Engineer: The target is the nucleoid-associated protein HMPREF9997_02046 from Corynebacterium.

Target sequence: MTEPNDMAALMAQAQEMKAQLDQAQQEIMAASVVGEAGNGLVKATMGGNGQISDLVIDPKVVDPEDVDTLQDLILGALADAHQKVAALAEEKIGPLSQGFQGMF

Starting minibinder: SEEDLQRDIGFLNRLKAFKRGLEALIAAVEAEKRRLENSPDGGEEVQAQIELAERLLEVLREILAMVKQPIASVAVDVRIVKPDLERQRRQ

This is the structural model for those sequences.
Amino acid sequence: MTEPNDMAALMAQAQEMKAQLDQAQQEIMAASVVGEAGNGLVKATMGGNGQISDLVIDPKVVDPEDVDTLQDLILGALADAHQKVAALAEEKIGPLSQGFQGMF
Amino acid sequence: SEEDLQRDIGFLNRLKAFKRGLEALIAAVEAEKRRLENSPDGGEEVQAQIELAERLLEVLREILAMVKQPIASVAVDVRIVKPDLERQRRQ
């Protein structure tokens, strides 16, 4: 990659890759998912950036004598939300990765 | 689920390979730019090639920054936290 035509071709490929990746990232960042645990007893809302914006807990699982179950349900809902964001990222970026391999 | 985890690991591995390839490409363009800058003939054509290399590096570094963003890191962090909670429950 030492010729002017080589760098110009790489520039065109890099600009297209950047545009496609930027669009995919904008779609991910605009997304919002709901993670759940305990068949809906705890629900967490997570944005595509990984930030939590809402947490809903059914009072039935709020027991001072069993805080561990509540903690597990909260972490489970967060893990489920996180898995949904990760799946969205793979859906948006995964197909692009095959085109990216053509640059190298 | 286990199927979801395997899919996430496969995606992360492909992303790592892409990042490494991109870093190697950036290094190659940097080396070419230095070679042109050290050329004894600093005419307009050489300067144009240096400028093209600079613009290309800007785009490549932006791509690298986008790929390094923490979407995949968030997935890894959750897995680390969940095992620690399971250890606490056994106590």

Analyst: Every structure and binding outcome discussed here is computed rather than measured.

Engineer: What is the effect of tyrosine in place of Asp84, in the binder's second helix?

Analyst: Favourable: predicted binding improves. Aspartate has no stable contact, whereas tyrosine lies against the target's Leu75, Gly76 and Ala79. A broad ring probably suits this nonpolar patch better than a short, charged side chain. The binder's Pro70, Asp77 and Val81 also gain contacts. This mutant becomes the parent.

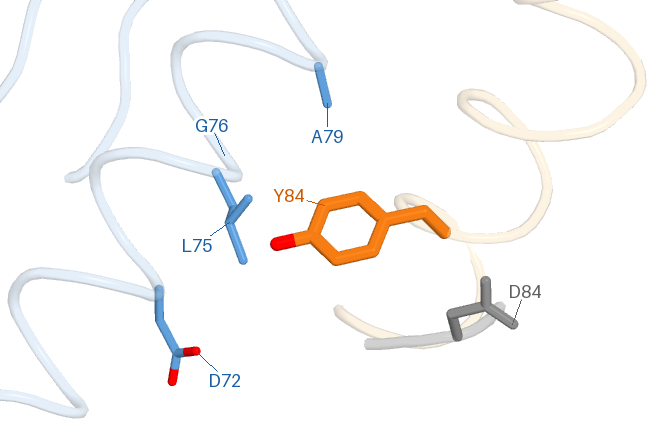
Tyrosine (orange) in place of Asp84 (gray, old binder overlaid on the new pose), with target Asp72, Leu75, Gly76 and Ala79 in blue. Here and below, any dashes link polar atoms that lie close in one sampled model; the text follows the consensus of the predictions, so the two can differ.

Engineer: Will glutamine in place of Glu62 and glutamate in place of Lys82, both in the second helix, let the binder engage more strongly?

Analyst: No, about as strongly, by prediction, so the parent stays. Gln62 still rests against the target's Lys18 but gives up the salt bridge, and Glu82 loses lysine's faint touch on target Gln83. New hydrogen bonds from the binder's Asp8 and Asp77 may compensate.

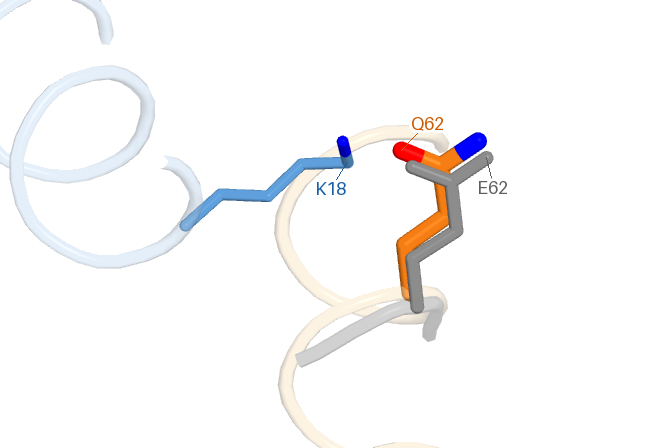
Glutamine in place of Glu62, with target Lys18.

Engineer: Does glutamine in place of Arg14, in the first helix, disrupt the binder's association?

Analyst: No, modelled association is unaffected, and the parent is kept. Arginine only grazes the target's Gln98. Glutamine packs against it and hydrogen-bonds to target Ser97 and the Gly94 backbone. Such bonds may do little more than replace bonds to water.

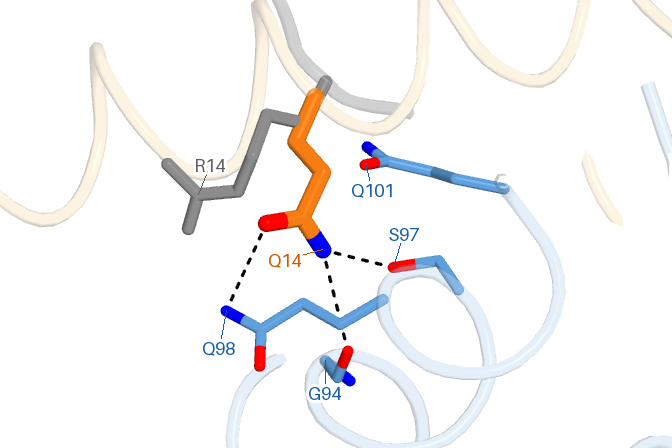
Glutamine in place of Arg14, with target Gly94, Ser97, Gln98 and Gln101.

Engineer: Do tyrosine in place of Glu32 and aspartate in place of Leu36, in the binder's first helix, sacrifice strength?

Analyst: No, predicted strength is preserved, though neither is carried forward. Both original residues brush the target's Met7. Tyr32 packs against target Thr2 and Met7 and hydrogen-bonds to the Thr2 backbone, while Asp36 makes no lasting contact. Gripping a possibly mobile chain end may be worth little.

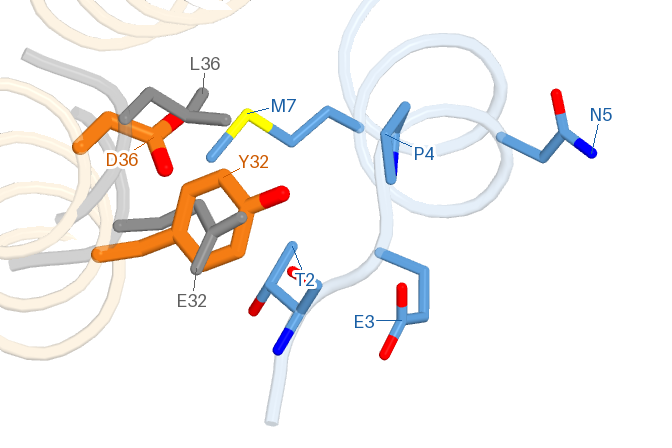
Tyrosine in place of Glu32 and aspartate in place of Leu36, with target residues including Thr2 and Met7.

Engineer: Does glutamate in place of Val74, in the binder's second helix, enhance binding?

Analyst: No, it reduces predicted binding and is dropped. Neither side chain holds a target contact, so direct interactions don't explain it. The binder's Ala53, Pro70 and Asp77 lose their packing, which suggests an indirect effect on how the helix sits.

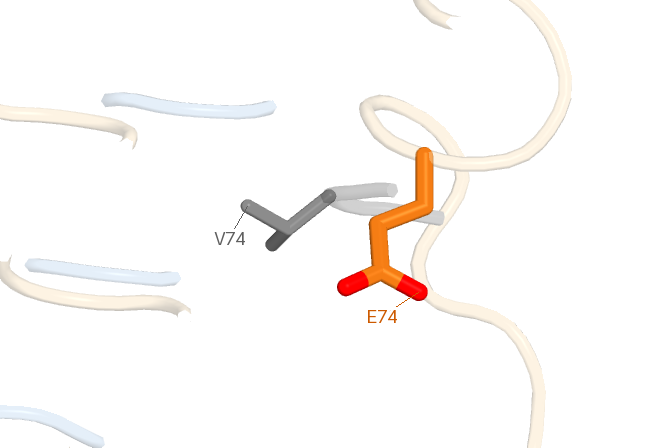
Glutamate in place of Val74, old binder overlaid on the new pose, with no target residue close enough to draw.

Engineer: How does glycine in place of Ala65, in that same helix, affect binding?

Analyst: Computed binding is unaltered, and the parent stands. Neither residue engages the target. The salt bridge from binder Glu62 to target Lys18 disappears, again suggesting that it is dispensable.

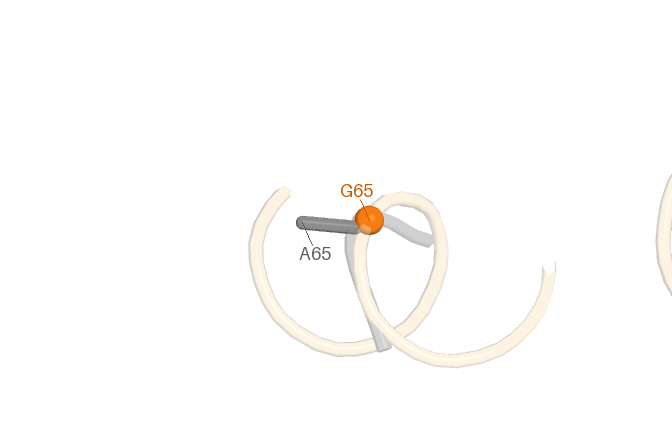
Glycine in place of Ala65, with no target residue close enough to draw.

Engineer: Will valine in place of Ile80, in the second helix, let the binder engage more strongly?

Analyst: No, it is expected to bind about as strongly, so the parent is unchanged. Both side chains are branched and nonpolar, and neither makes a persistent target contact.

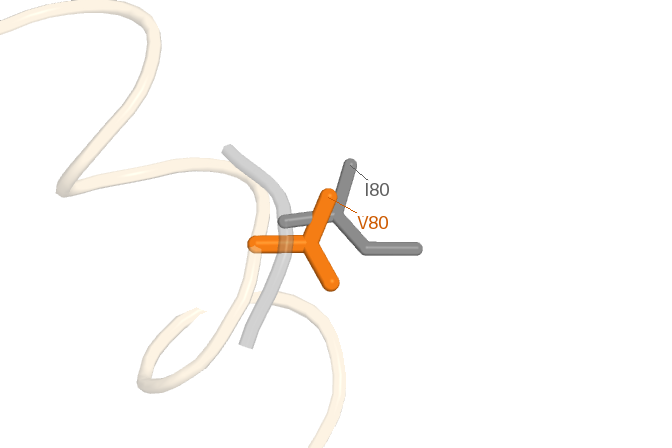
Valine in place of Ile80, with no target residue near enough to show.

Engineer: Does phenylalanine in place of Leu60, in the binder's second helix, disrupt association?

Analyst: No, predicted association is unaffected, and leucine stays. Leucine skims the target's Ala14, while the larger ring settles against both Ala14 and Met103. There seems to be room here, but filling it brings no clear benefit.

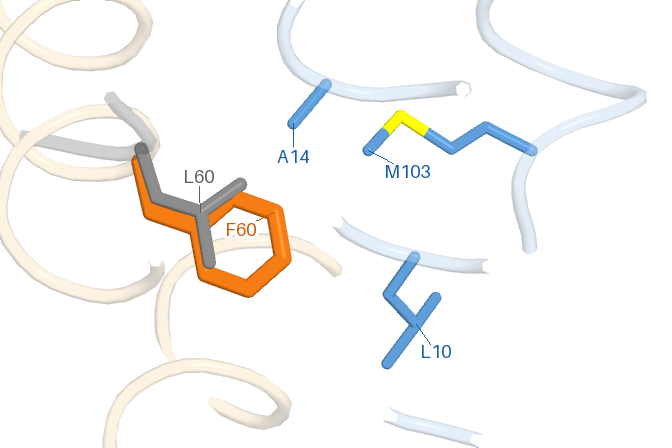
Phenylalanine in place of Leu60, with target Leu10, Ala14 and Met103.

Engineer: Do lysine in place of Leu15 and glutamine in place of Val81, one in each binder helix, sacrifice strength?

Analyst: Yes, predicted strength is sacrificed, and both are discarded. Lys15 loses leucine's light contact with the target's Ile93 and Ser97, and position 81 trades target Ala79 for Leu75. The pose shifts, and binder Phe11 leaves target Ile93 and Gly94. Polar groups may suit these largely nonpolar surfaces poorly, but neither substitution can be singled out.

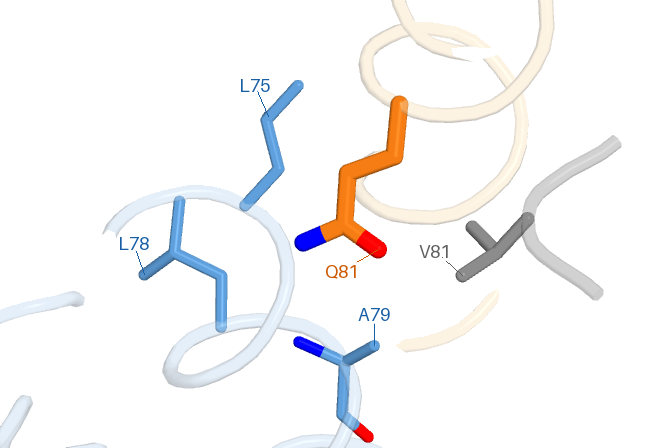
Glutamine in place of Val81, old binder overlaid on the new pose, with target Leu75, Leu78 and Ala79.

Engineer: Does glutamate in place of Ile63, in the binder's second helix, enhance binding?

Analyst: No, it greatly reduces predicted binding, so isoleucine stays. Isoleucine nestles against the target's Ala14, Met17 and Lys18. The mutant cannot be placed reliably, so its contacts are unknown. Burying a charge here is probably too costly, even with a lysine nearby.

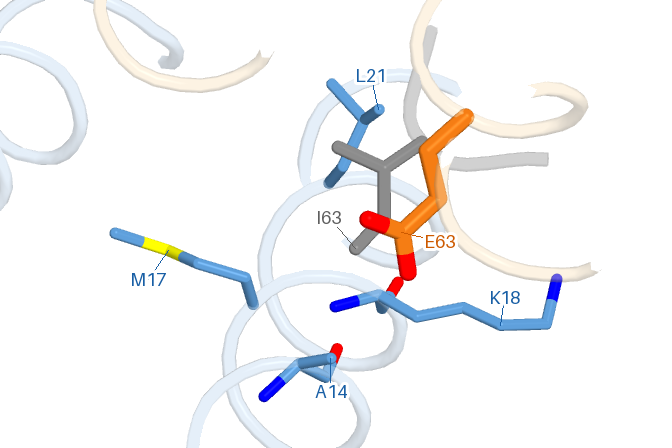
Glutamate in place of Ile63, with target Ala14, Met17, Lys18 and Leu21.

Engineer: What is the effect of glutamine in place of Phe18, in the binder's first helix?

Analyst: Unfavourable: modelled binding suffers, and the parent is retained. Phenylalanine lies against the target's Met17 and Phe104. Glutamine instead meets target Phe100 and hydrogen-bonds to the Gln101 backbone, while binder Tyr84 loses target Ala79. The new bond apparently cannot replace a ring among these hydrophobic residues.

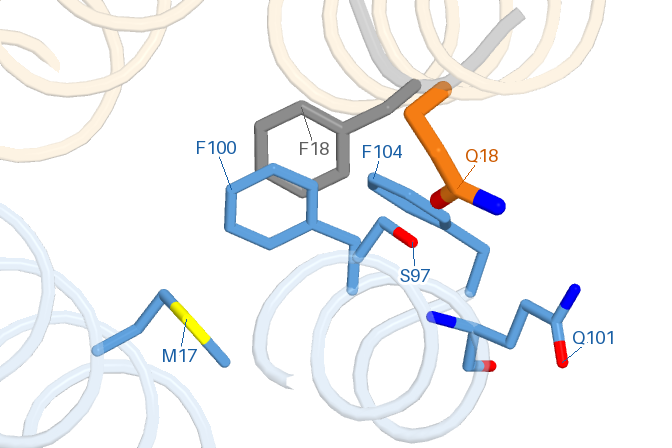
Glutamine in place of Phe18, with target Met17, Ser97, Phe100, Gln101 and Phe104.

Engineer: Will alanine in place of Ser73 and phenylalanine in place of Tyr84, in the second helix, let the binder engage more strongly?

Analyst: No, about as strongly in the prediction, and neither is adopted. Position 73 stays at the fringe, grazing the target's His82 and Ala86 instead of Val85 and Ala86. Phe84 covers target Leu75, Gly76 and Ala79 just as tyrosine does, suggesting that the ring matters more than the hydroxyl.

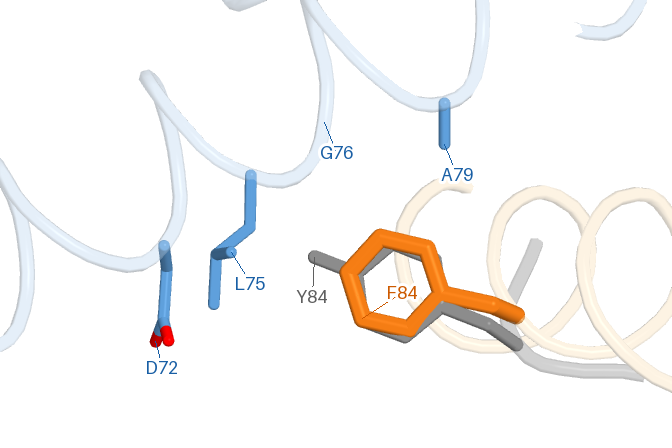
Phenylalanine in place of Tyr84, with target Asp72, Leu75, Gly76 and Ala79.

Engineer: Does methionine in place of Ile63 disrupt the binder's association?

Analyst: No, computed association is unaffected, and the parent stays. Methionine keeps isoleucine's contacts with the target's Ala14, Met17 and Lys18 and also reaches Leu21 and Met103. Set beside the glutamate result, this suggests that the site needs nonpolar character more than an exact shape.

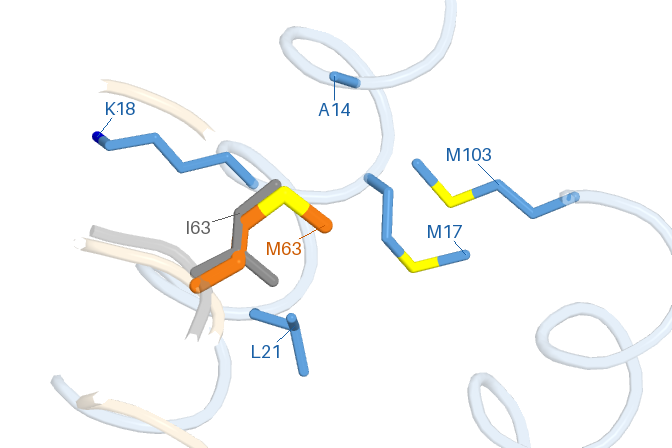
Methionine in place of Ile63, with target Ala14, Met17, Lys18, Leu21 and Met103.

Engineer: Does proline in place of Ala28, in the binder's first helix, sacrifice strength?

Analyst: No, predicted strength is preserved, though alanine is kept. Alanine has no stable contact, while proline meets the target's Met1. Proline usually strains a helix, and the contacts don't explain why it is tolerated.

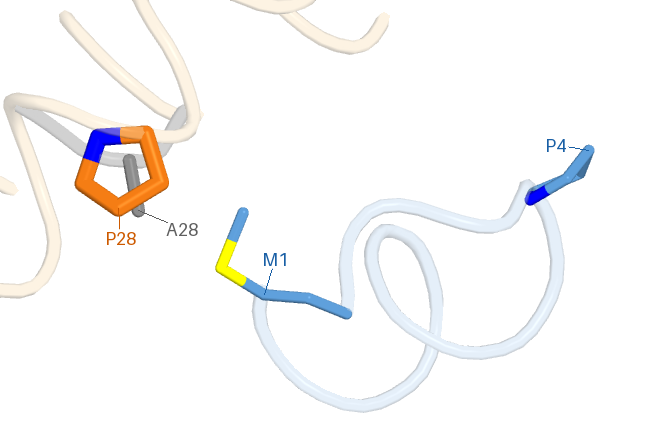
Proline in place of Ala28, with target Met1 and Pro4.

Engineer: Does alanine in place of the binder's Ser73 enhance binding on its own?

Analyst: No, modelled binding is unaltered, so serine remains. Serine lightly touches the target's Val85 and Ala86, and alanine only Ala86. The hydroxyl appears to contribute little.

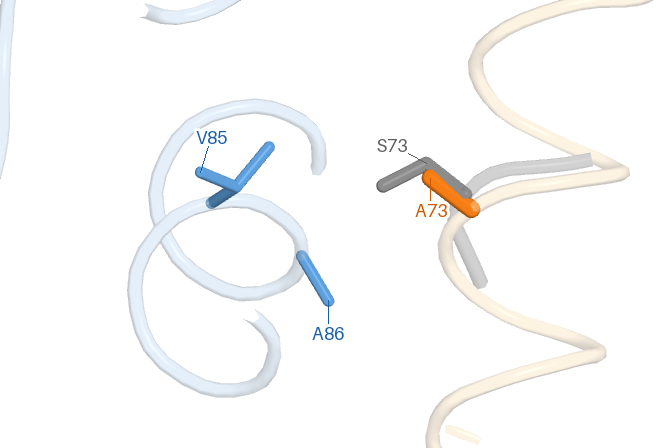
Alanine in place of Ser73, with target Val85 and Ala86.

Engineer: How would you characterise tryptophan in place of the binder's Glu62?

Analyst: Neutral: predicted binding is unchanged, and so is the parent. Tryptophan forfeits the salt bridge but spreads over the target's Lys18, Leu21 and Asp22. The binder's Met66 loses those same partners and meets target Gln25, so the ring may simply take over its neighbour's role.

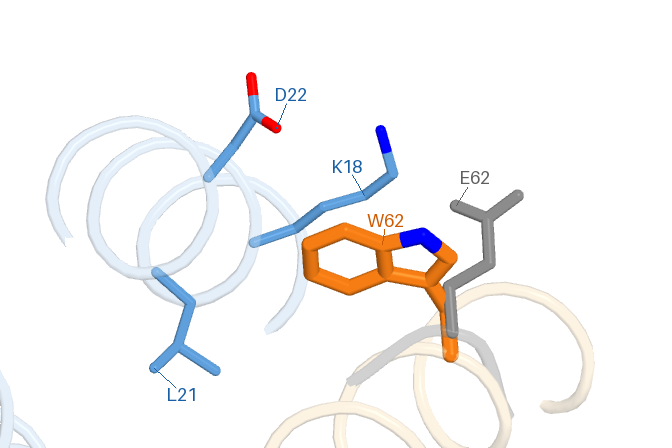
Tryptophan in place of Glu62, with target Lys18, Leu21 and Asp22.

Engineer: Will threonine in place of Val29, in the first helix, let the binder engage more strongly?

Analyst: No, the expected strength is about the same, and valine stays. Threonine, similar in shape but more polar, loses a glancing contact with the target's Met7 that probably counts for little.

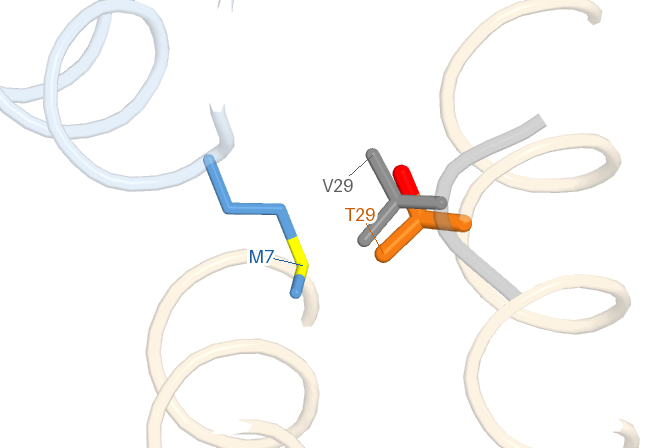
Threonine in place of Val29, with target Met7.

Engineer: Do methionine in place of Asp8 and valine in place of Ile80, one in each binder helix, disrupt association?

Analyst: No, predicted association is promoted, and this mutant becomes the parent. Asp8 sits near the target's Glu90, another negative charge, whereas uncharged methionine packs against target Gln83 and Ala86. Val80 meets target His82, where isoleucine has no lasting contact. Binder Asp77 gains a hydrogen bond to that histidine, and binder Arg87 a salt bridge to target Asp72.

Valine alone is neutral, so trading repulsion for packing at position 8 is a plausible explanation. Methionine never appears alone, however, and the substitutions may work together.

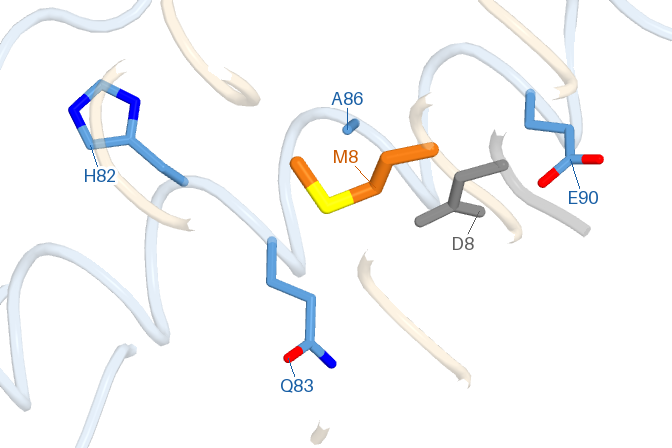
Methionine in place of Asp8, with target His82, Gln83, Ala86 and Glu90.

Engineer: Which design is best overall?

Analyst: The one carrying Met8, Val80 and Tyr84. Its predicted binding is far better than that of the starting design, and its interface is modelled with confidence.

Final sequence: SEEDLQRMIGFLNRLKAFKRGLEALIAAVEAEKRRLENSPDGGEEVQAQIELAERLLEVLREILAMVKQPIASVAVDVRVVKPYLERQRRQ

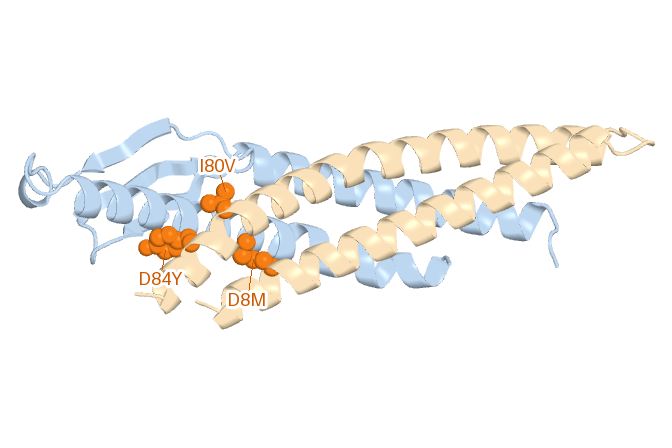
The whole final complex, with the target pale blue, the binder pale orange and side chains that differ from the start as orange spheres.

Engineer: What does this target want from a binder?

Analyst: The predictions favour nonpolar coverage of two regions. Around the target's Ala14, Met17 and Phe104, they favour phenylalanine at binder position 18 and isoleucine or methionine at 63. Along the target helix from Leu75 to Ile93, they favour an aromatic ring at binder position 84, and methionine at 8 together with valine at 80. The binder's Phe11, Leu52, Leu56, Val59 and Met66 also line the interface, though no substitution tests them.

They disfavour glutamate at binder position 63 most strongly, and also glutamine at 18, lysine at 15 paired with glutamine at 81, and glutamate at 74, despite its lack of direct contact. An acidic side chain near the target's Glu90 is probably best avoided too. Binder position 62 tolerates losing its salt bridge, while extra hydrogen bonds at 14, more bulk at 60 and added contacts with the target's N-terminus bring no clear predicted gain.